Substitutions in a nanobody against an archaeal dihydroneopterin aldolase

The site on this archaeal dihydroneopterin aldolase poses a mixed chemical problem: a binder must cover nonpolar patches on helices and an adjoining strand while accommodating the polar and charged groups among them.

Target sequence: MISLRDQAIFEAGIKLGALYHQFTGTPVSPESADSLERAIEESIRNQPYVESIKVRIDREVLKKNINRFGYAELNGLMLEVELLVKVGDVRVHARMRVVDGYPLMSLERVD

Starting nanobody sequence: EVQLVESGGGLVQAGGSLRLSCVASGIDIEFRLMAWYRQPPGNERDWVATIFLGFIMYADSVKGRFTVSRDNAKNTLYLQMNSLEPEDTATYYCWDKFNKIWGQGTLVTVSS

A model of the two together, with the target as the first chain:
């Protein structure tokens, strides 16, 4: 039998995975990074079960990846994401961040 | 079925203007990361502009001359091209990043 806890964990994973898949490859520069962070946050915040989201694009990694045309393509090494999902009374805090060179998606807390 | 149909291309003199349209079906472009690309004759596709909600970004070669916009009611993406140069000659494509779908393209030729 599938619990609300199971559903909340699944939703958190799906949201992070979808974020990663949808937005990697997007052209971005230091000047546009703030606007992209806000747009990604707005898009995810409007989905079911999302209570809050914060997206940060690491400016130092971004600057190191700028191509000869003056932009980088967004990749997982630049992304930090904090996601809070709520299903019923269950809250899940999930996170995406670089760990040992890998953009790790993890559950931080399930209440 | 997702489809993107570009139109508005043609022959224009240098310094002129054109507005390209991309009519979408099968998706709601308001909430999609959409882009314009162009392919000059004999060359690879180059990124031109991206629009996603409040995020808009242009390639340096077109900044100040091109403006991307959308009309959500018509489900249509636009590219307003001003101060056209011969180097802008290309087939222009719209792109839906999520579905990885291109339109058929519309040819823009800018004469000297």
């Amino acid at each position: 039998m599938i619990s609300l806890r199971d559903q909340a964990i699944f939703e958190a994973g799906i949201k992070l995975g979808a974020l990663y898949h949808q937005f990697t490859g997007t052209p971005v520069s230091p000047e546009s990074a703030d606007s992209l962070e806000r747009a990604i946050e707005e898009s995810i915040r409007n989905q079911p079960y999302v209570e809050s989201i914060k997206v940060r694009i690491d400016r130092e990694v971004l600057k190191k990846n700028i191509n000869r045309f003056g932009y980088a393509e967004l990749n997982g090494l630049m992304l930090e994401v904090e996601l809070l999902v709520k299903v019923g009374d269950v809250r899940v805090h999930a996170r995406m961040r670089v760990v040992d060179g890998y953009p790790l998606m993890s559950l931080e807390r399930v209440d | 079925e997702v489809q993107l149909v570009e139109s508005g291309g043609g022959l224009v003199q240098a310094g002129g203007s054109l507005r390209l349209s991309c009519v979408a079906s099968g998706i709601d472009i308001e909430f999609r990361l959409m882009a314009w690309y162009r392919q000059p004759p004999g060359n690879e596709r180059d990124w031109v502009a991206t629009i996603f909600l409040g995020f808009i970004m242009y390639a340096d070669s077109v900044k100040g001359r091109f403006t991307v916009s959308r009309d959500n009611a018509k489900n249509t993406l636009y590219l307003q091209m001003n101060s056209l140069e011969p180097e802008d000659t290309a087939t222009y494509y719209c792109w839906d990043k999520f579905n990885k779908i291109w339109g058929q393209g519309t040819l823009v030729t800018v004469s000297s």

Both the structures and the judgment of whether binding rises, falls or holds come from computation, not measurement. Residues are numbered sequentially along each chain, not by an antibody scheme. Each step makes substitutions in the parent, the best nanobody so far.

Step 1. Phe55His replaces a CDR2 ring lying against target Thr26, Ser35 and Leu36, and Phe98Leu a CDR3 ring touching target Gln22. Predicted affinity rises sharply, and this variant becomes the parent. In a shifted pose, His55 meets target Arg38 and Ala39 and hydrogen-bonds to Glu42, while Leu98 has no steady partner. The binder's framework gains contacts with target Arg68 and Phe69. A polar ring plausibly suits the charged helix, although neither substitution is tested alone.

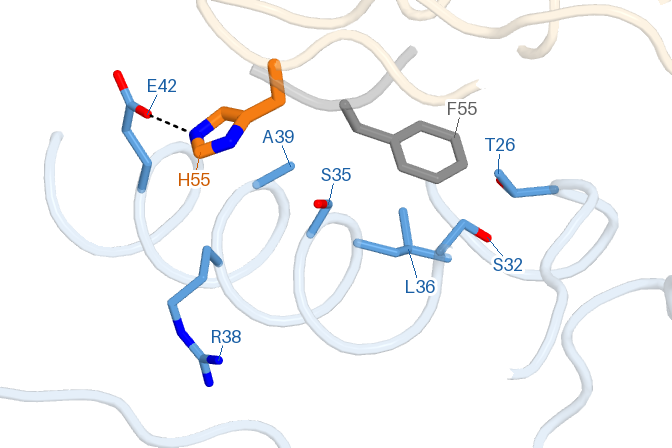
Phe55His near target Ser35, Arg38, Ala39 and Glu42, with the old side chain gray, the new one orange and target residues blue. Only one of the repeated predictions is pictured each time, with dashes for its possible hydrogen bonds; a bond that most other predictions lack is treated as absent in the text.

Step 2. Met57Ile alters a CDR2 residue resting on target Ser32, Ser35 and Leu36. The variant is predicted to bind much more weakly and is discarded. Isoleucine touches the same residues, so the contacts do not explain the loss. Its branched side chain may fit the helix less well than flexible methionine.

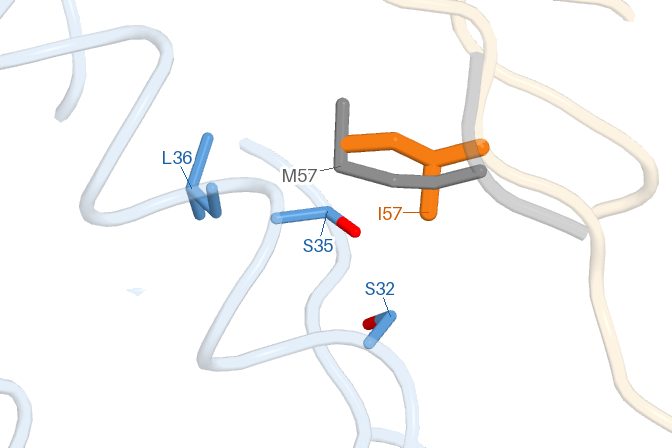
Met57Ile beside target Ser32, Ser35 and Leu36.

Step 3. His55Phe changes the residue hydrogen-bonded to target Glu42, together with Met57Ile beside target Ser35 and Leu36. The predicted effect is strongly negative, and the parent stays. No reliable binding arrangement emerges. Phenylalanine cannot make the hydrogen bond, but Ile57 is already costly alone.

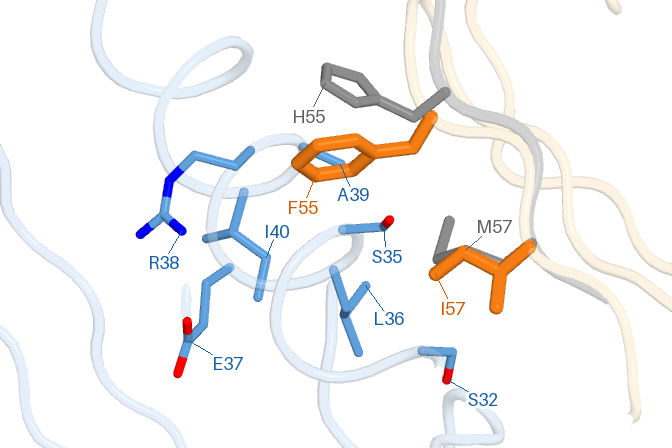
His55Phe and Met57Ile laid onto the parent's pose, near target Ser35, Leu36, Arg38 and Ala39.

Step 4. Gly54Arg adds a side chain at a CDR2 position without steady target contact, paired with Met57Ile on the Ser32–Leu36 stretch of the target. Predicted affinity falls steeply, and the pair is dropped. Arg54 forms a salt bridge with target Glu42, but binder Leu53 loses target Glu42 and Ser43, and Ile57 loses Ser32. Ile57 could account for the decline, leaving arginine's contribution unclear.

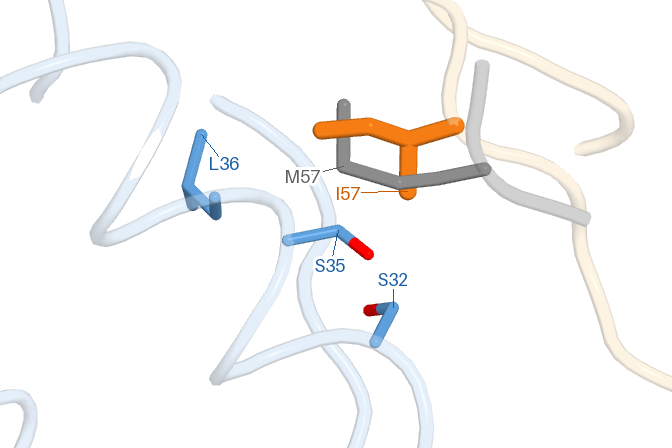
Met57Ile, in the variant also carrying Gly54Arg, with target Ser32, Ser35 and Leu36.

Step 5. Leu53Phe enlarges a CDR2 residue touching target Glu42 and Ser43. Lys97Val replaces a CDR3 residue that hydrogen-bonds to the target backbone at Gln22 and Thr24 and lies along Phe23 and Gly25. Predicted binding is far weaker, so neither is kept. The complex cannot be modelled with confidence. Valine's inability to form those bonds is a plausible cause, though Phe53 may contribute.

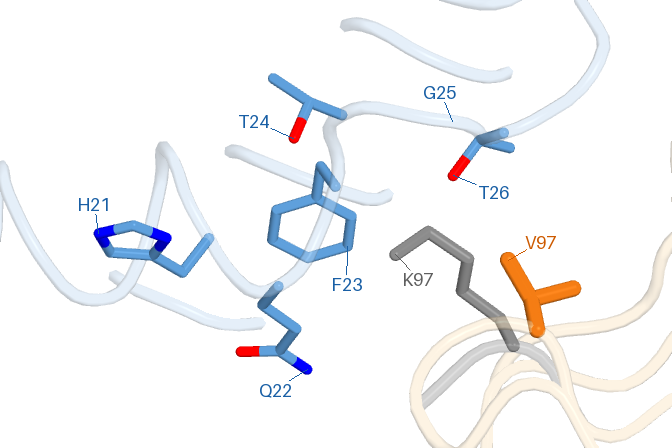
Lys97Val laid onto the parent's pose, beside target His21 through Thr26.

Step 6. Phe52Met exchanges a CDR2 ring seated on target Phe23, Ala39 and Ser43, while Lys97His replaces the lysine bonded to the target backbone. Predicted affinity falls substantially, leaving the parent in place. The pose is again uncertain. Histidine is shorter than lysine and mostly uncharged, so it may be a poor substitute, but its effect cannot be separated from that of Met52.

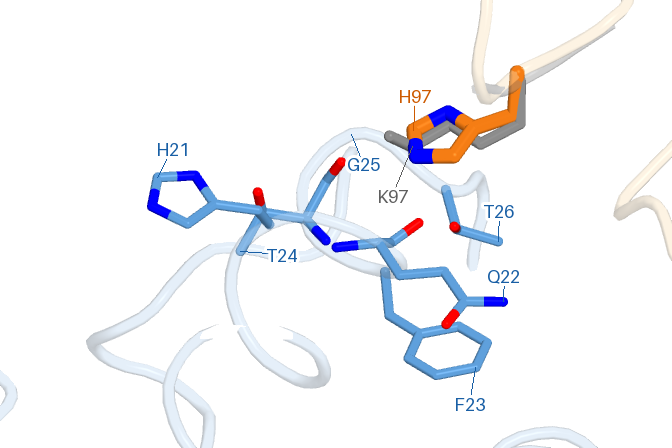
Lys97His laid onto the parent's pose, near target Gln22, Phe23 and Thr24.

Step 7. Phe52Leu shrinks the residue on target Phe23, Ala39 and Ser43, and Gly54Arg extends a position with no steady partner. The predicted effect is positive, and both substitutions enter the parent. Leu52 retains Phe23 and Ala39, while Arg54 forms a salt bridge with target Glu42. Preserved nonpolar packing and an added charge pair offer a reasonable explanation, though their shares are unknown.

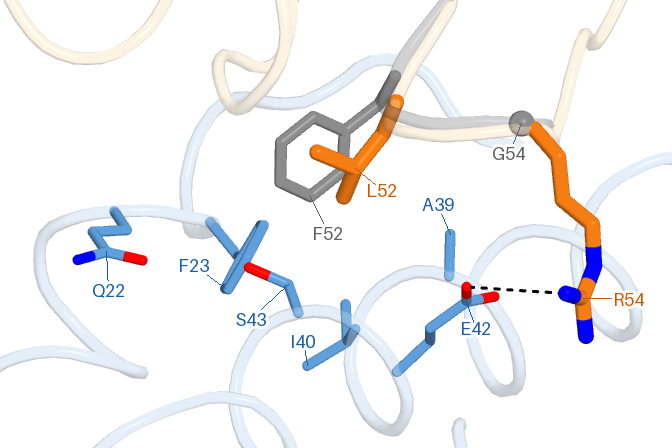
Phe52Leu and Gly54Arg with target Phe23, Ala39, Glu42 and Ser43.

Step 8. Asn99Leu changes a CDR3 residue that makes no lasting target contact. Predicted binding is weaker, and asparagine is retained. Leu99 also finds no partner, yet the pose shifts: binder Phe31 reaches target Ser43 and Asn46, while the framework loses links to target Arg68, Phe69 and Tyr71. The effect is probably indirect, perhaps through loop shape.

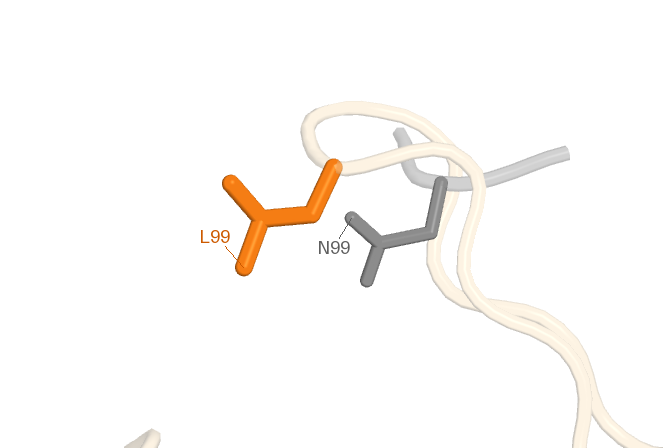
Asn99Leu, with no target residue close enough to be drawn.

Step 9. Thr50Ile alters a CDR2 residue that only grazes target Pro27, and Leu52Gly removes the side chain covering target Phe23 and Ala39. The variant is predicted to bind far more weakly and is set aside. No dependable pose is found. Glycine probably leaves the nonpolar patch uncovered, although Ile50 may also carry a cost.

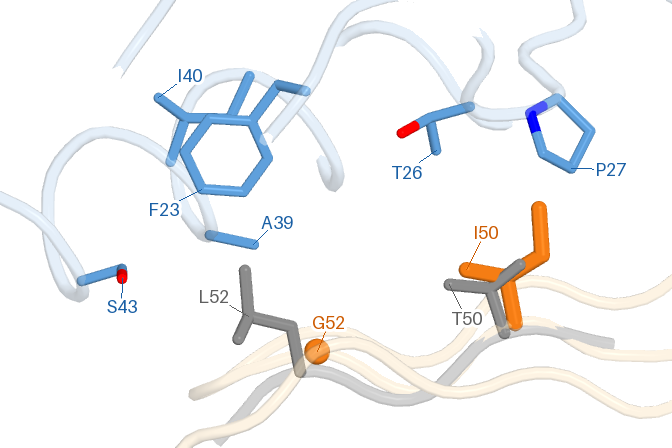
Thr50Ile and Leu52Gly laid onto the parent's pose, near target Phe23, Pro27 and Ala39.

Step 10. Leu98Ile moves the branch point of a side chain that, in the current parent, touches target Gln22. Predicted affinity falls, so leucine stays. Ile98 still touches Gln22, but neighboring binder Lys97 loses its packing against target Phe23. Branching nearer the backbone may disturb the lysine's placement.

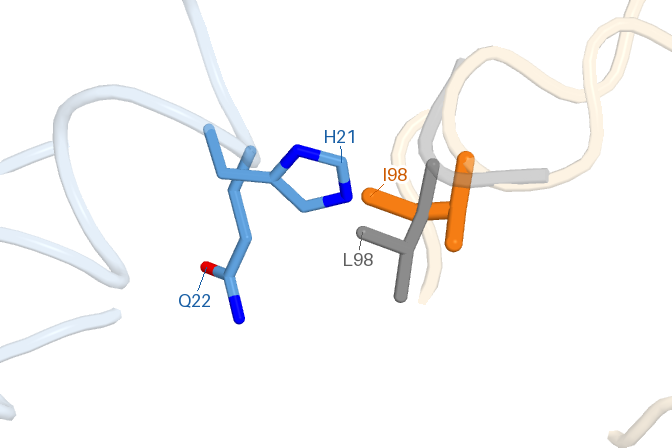
Leu98Ile beside target His21 and Gln22.

Step 11. Lys97Leu replaces the residue now hydrogen-bonded to the target backbone at His21, Gln22 and Thr24. The predicted effect is large and negative, and the parent is unchanged. Leu97 rests on target Gly25 and Thr26 without any of those bonds. This isolated substitution suggests that nonpolar packing cannot replace lysine's ammonium group, which likely engages backbone carbonyls where the helix ends.

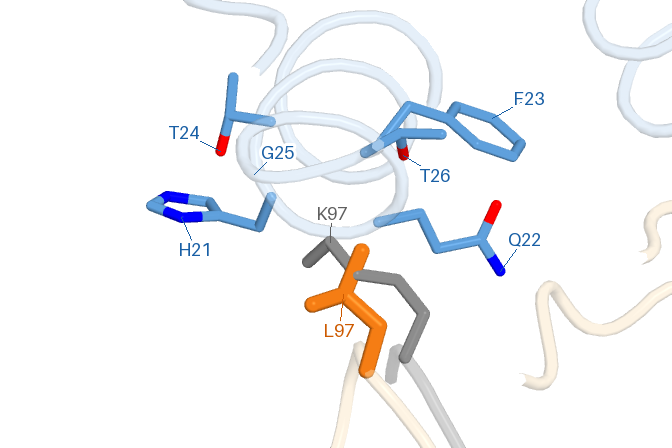
Lys97Leu alongside target His21 through Thr26.

Step 12. Arg54Glu and His55Lys change both binder residues bonded to target Glu42; His55 also touches target Arg38 and Ala39. Predicted binding weakens greatly, and both are rejected. The model yields no trustworthy arrangement. Like charges may be responsible, since Glu54 would face Glu42 and Lys55 would lie near Arg38.

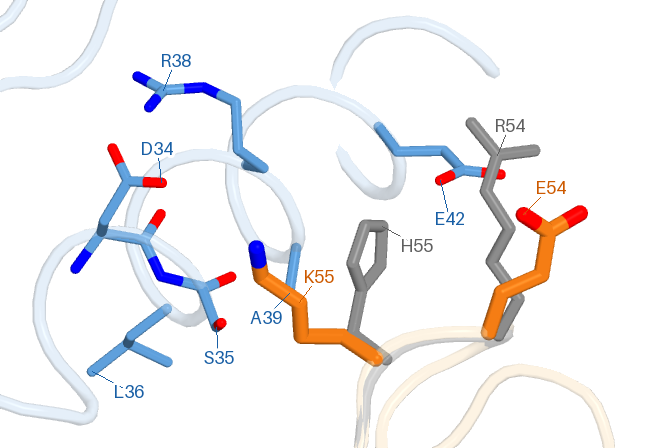
Arg54Glu and His55Lys laid onto the parent's pose, near target Arg38, Ala39 and Glu42.

Step 13. Leu52Gly strips the side chain from target Phe23 and Ala39, while Leu53Met alters the neighbor on target Glu42 and Ser43. Predicted affinity falls a long way, and both leucines remain. The binder's placement is unresolved. The resemblance to step 9 points toward lost packing at position 52, although glycine is never tested alone.

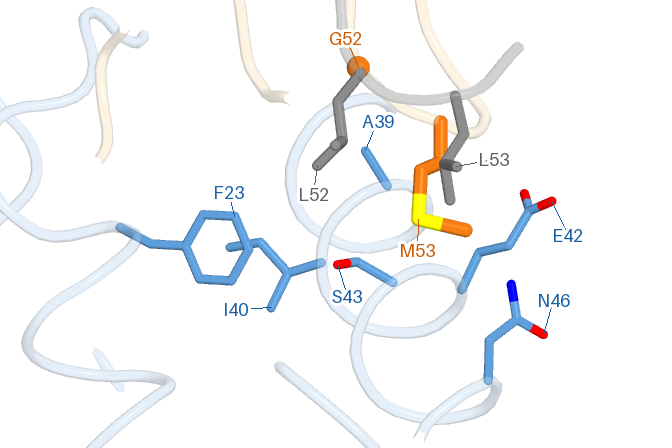
Leu52Gly and Leu53Met laid onto the parent's pose, near target Phe23, Ala39, Glu42 and Ser43.

Step 14. Lys97Glu reverses the charge facing the target backbone at His21, Gln22 and Thr24. The variant is predicted to bind much more weakly and is not carried forward. No credible pose results. A carboxylate cannot donate hydrogen bonds to carbonyl oxygens and would probably be repelled by them.

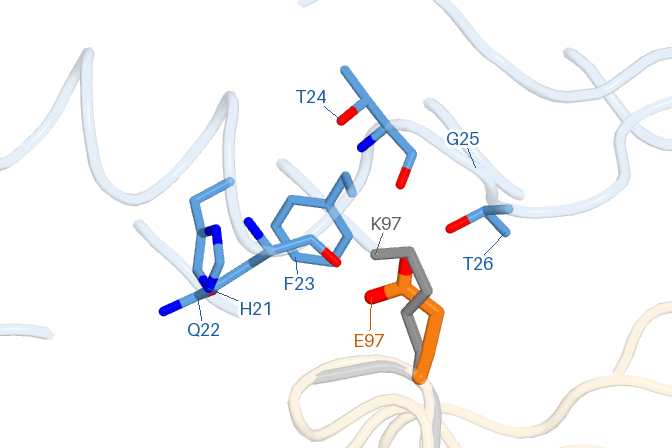
Lys97Glu laid onto the parent's pose, facing target His21, Gln22 and Thr24.

Step 15. Leu33Ile modifies a CDR1 residue on target Phe23 and Thr26, and Thr50Ile the one brushing target Pro27. The predicted effect is markedly negative, so the parent stands. Ile33 keeps both partners and Ile50 sits against Pro27, but the pose moves and framework links to target Arg68, Phe69 and Tyr71 are lost. The altered shapes may displace the binder from that loop.

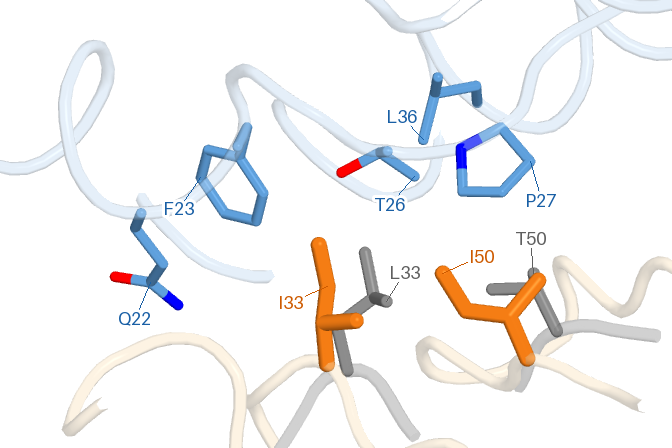
Leu33Ile and Thr50Ile with target Phe23, Thr26 and Pro27.

Step 16. Met57Ile, at target Ser32, Ser35 and Leu36, is combined with Leu98Glu, at target Gln22. Predicted binding is weaker, and neither is adopted. Ile57 keeps all its partners, whereas Glu98 has no steady contact. Since Ile57 alone is unfavorable in step 2, the decline cannot be assigned to glutamate.

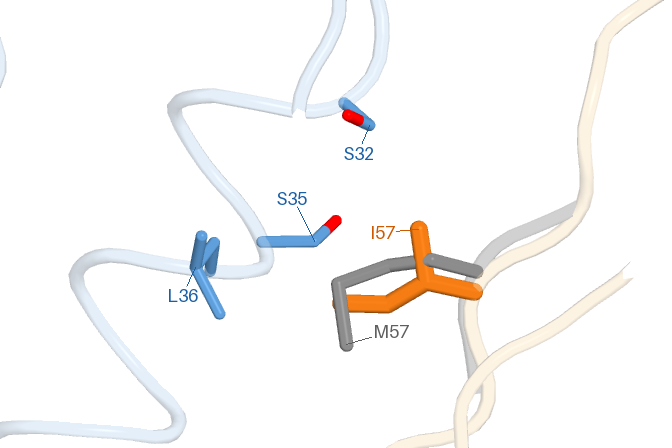
Met57Ile, in the variant also carrying Leu98Glu, beside target Ser32, Ser35 and Leu36.

Step 17. Phe31Asn replaces a CDR1 ring with no steady target partner. Predicted affinity rises, and the substitution is kept. Asn31 likewise makes no lasting contact, and binder Trp47 loses a backbone hydrogen bond to target Tyr71, so the contacts do not explain the gain. A small polar residue may simply suit this loop position better.

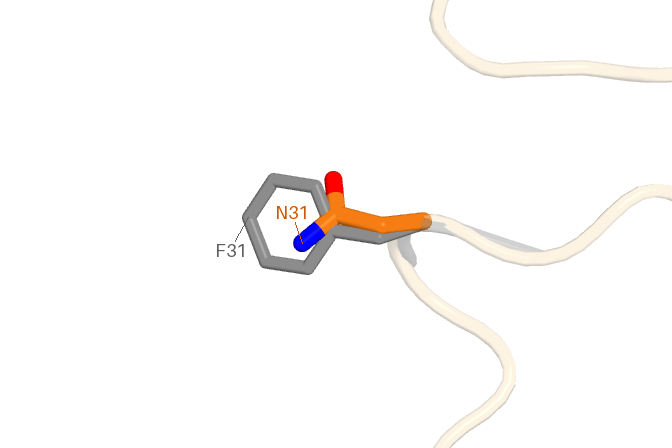
Phe31Asn, with no target residue near enough to be shown.

The best design overall carries Phe31Asn, Phe52Leu, Gly54Arg, Phe55His and Phe98Leu. It is predicted to bind far more tightly than the starting nanobody, with a confidently modelled interface.

Final sequence: EVQLVESGGGLVQAGGSLRLSCVASGIDIENRLMAWYRQPPGNERDWVATILLRHIMYADSVKGRFTVSRDNAKNTLYLQMNSLEPEDTATYYCWDKLNKIWGQGTLVTVSS

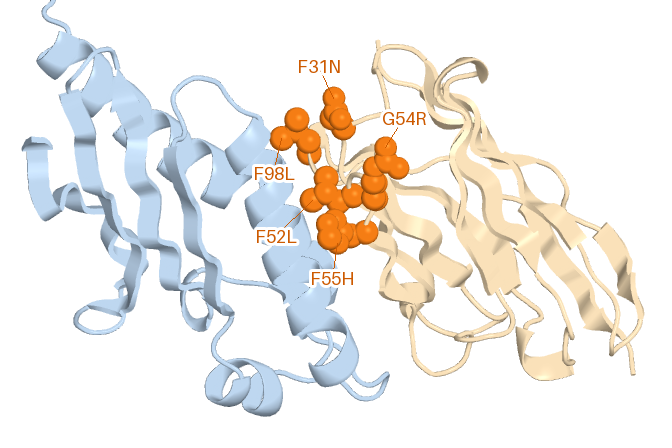
The final complex, with the target pale blue, the binder pale orange and side chains that differ from the start as orange spheres.

The predictions favor a binder with Lys97, a long, positive hydrogen-bond donor, against the target backbone from His21 to Thr24. They favor nonpolar cover from Leu33 and Leu52 over target Phe23, Thr26 and Ala39, and flexible Met57 along target Ser32, Ser35 and Leu36. Target Glu42 is met by the polar ring of His55 and the packing of Leu53. Arg54 can add a salt bridge there, although it is not a steady contact in the final model. Framework residues Asn43, Glu44, Asp46 and Trp47 complete the interface at target Arg68, Phe69, Tyr71 and Pro27.

The predictions disfavor nonpolar or acidic replacements for Lys97, isoleucine at 57 or 98, and leucine at 99. On the less direct evidence of paired substitutions, they also argue against glycine at 52, isoleucine at 50, and charges that face like charges at target Arg38 and Glu42.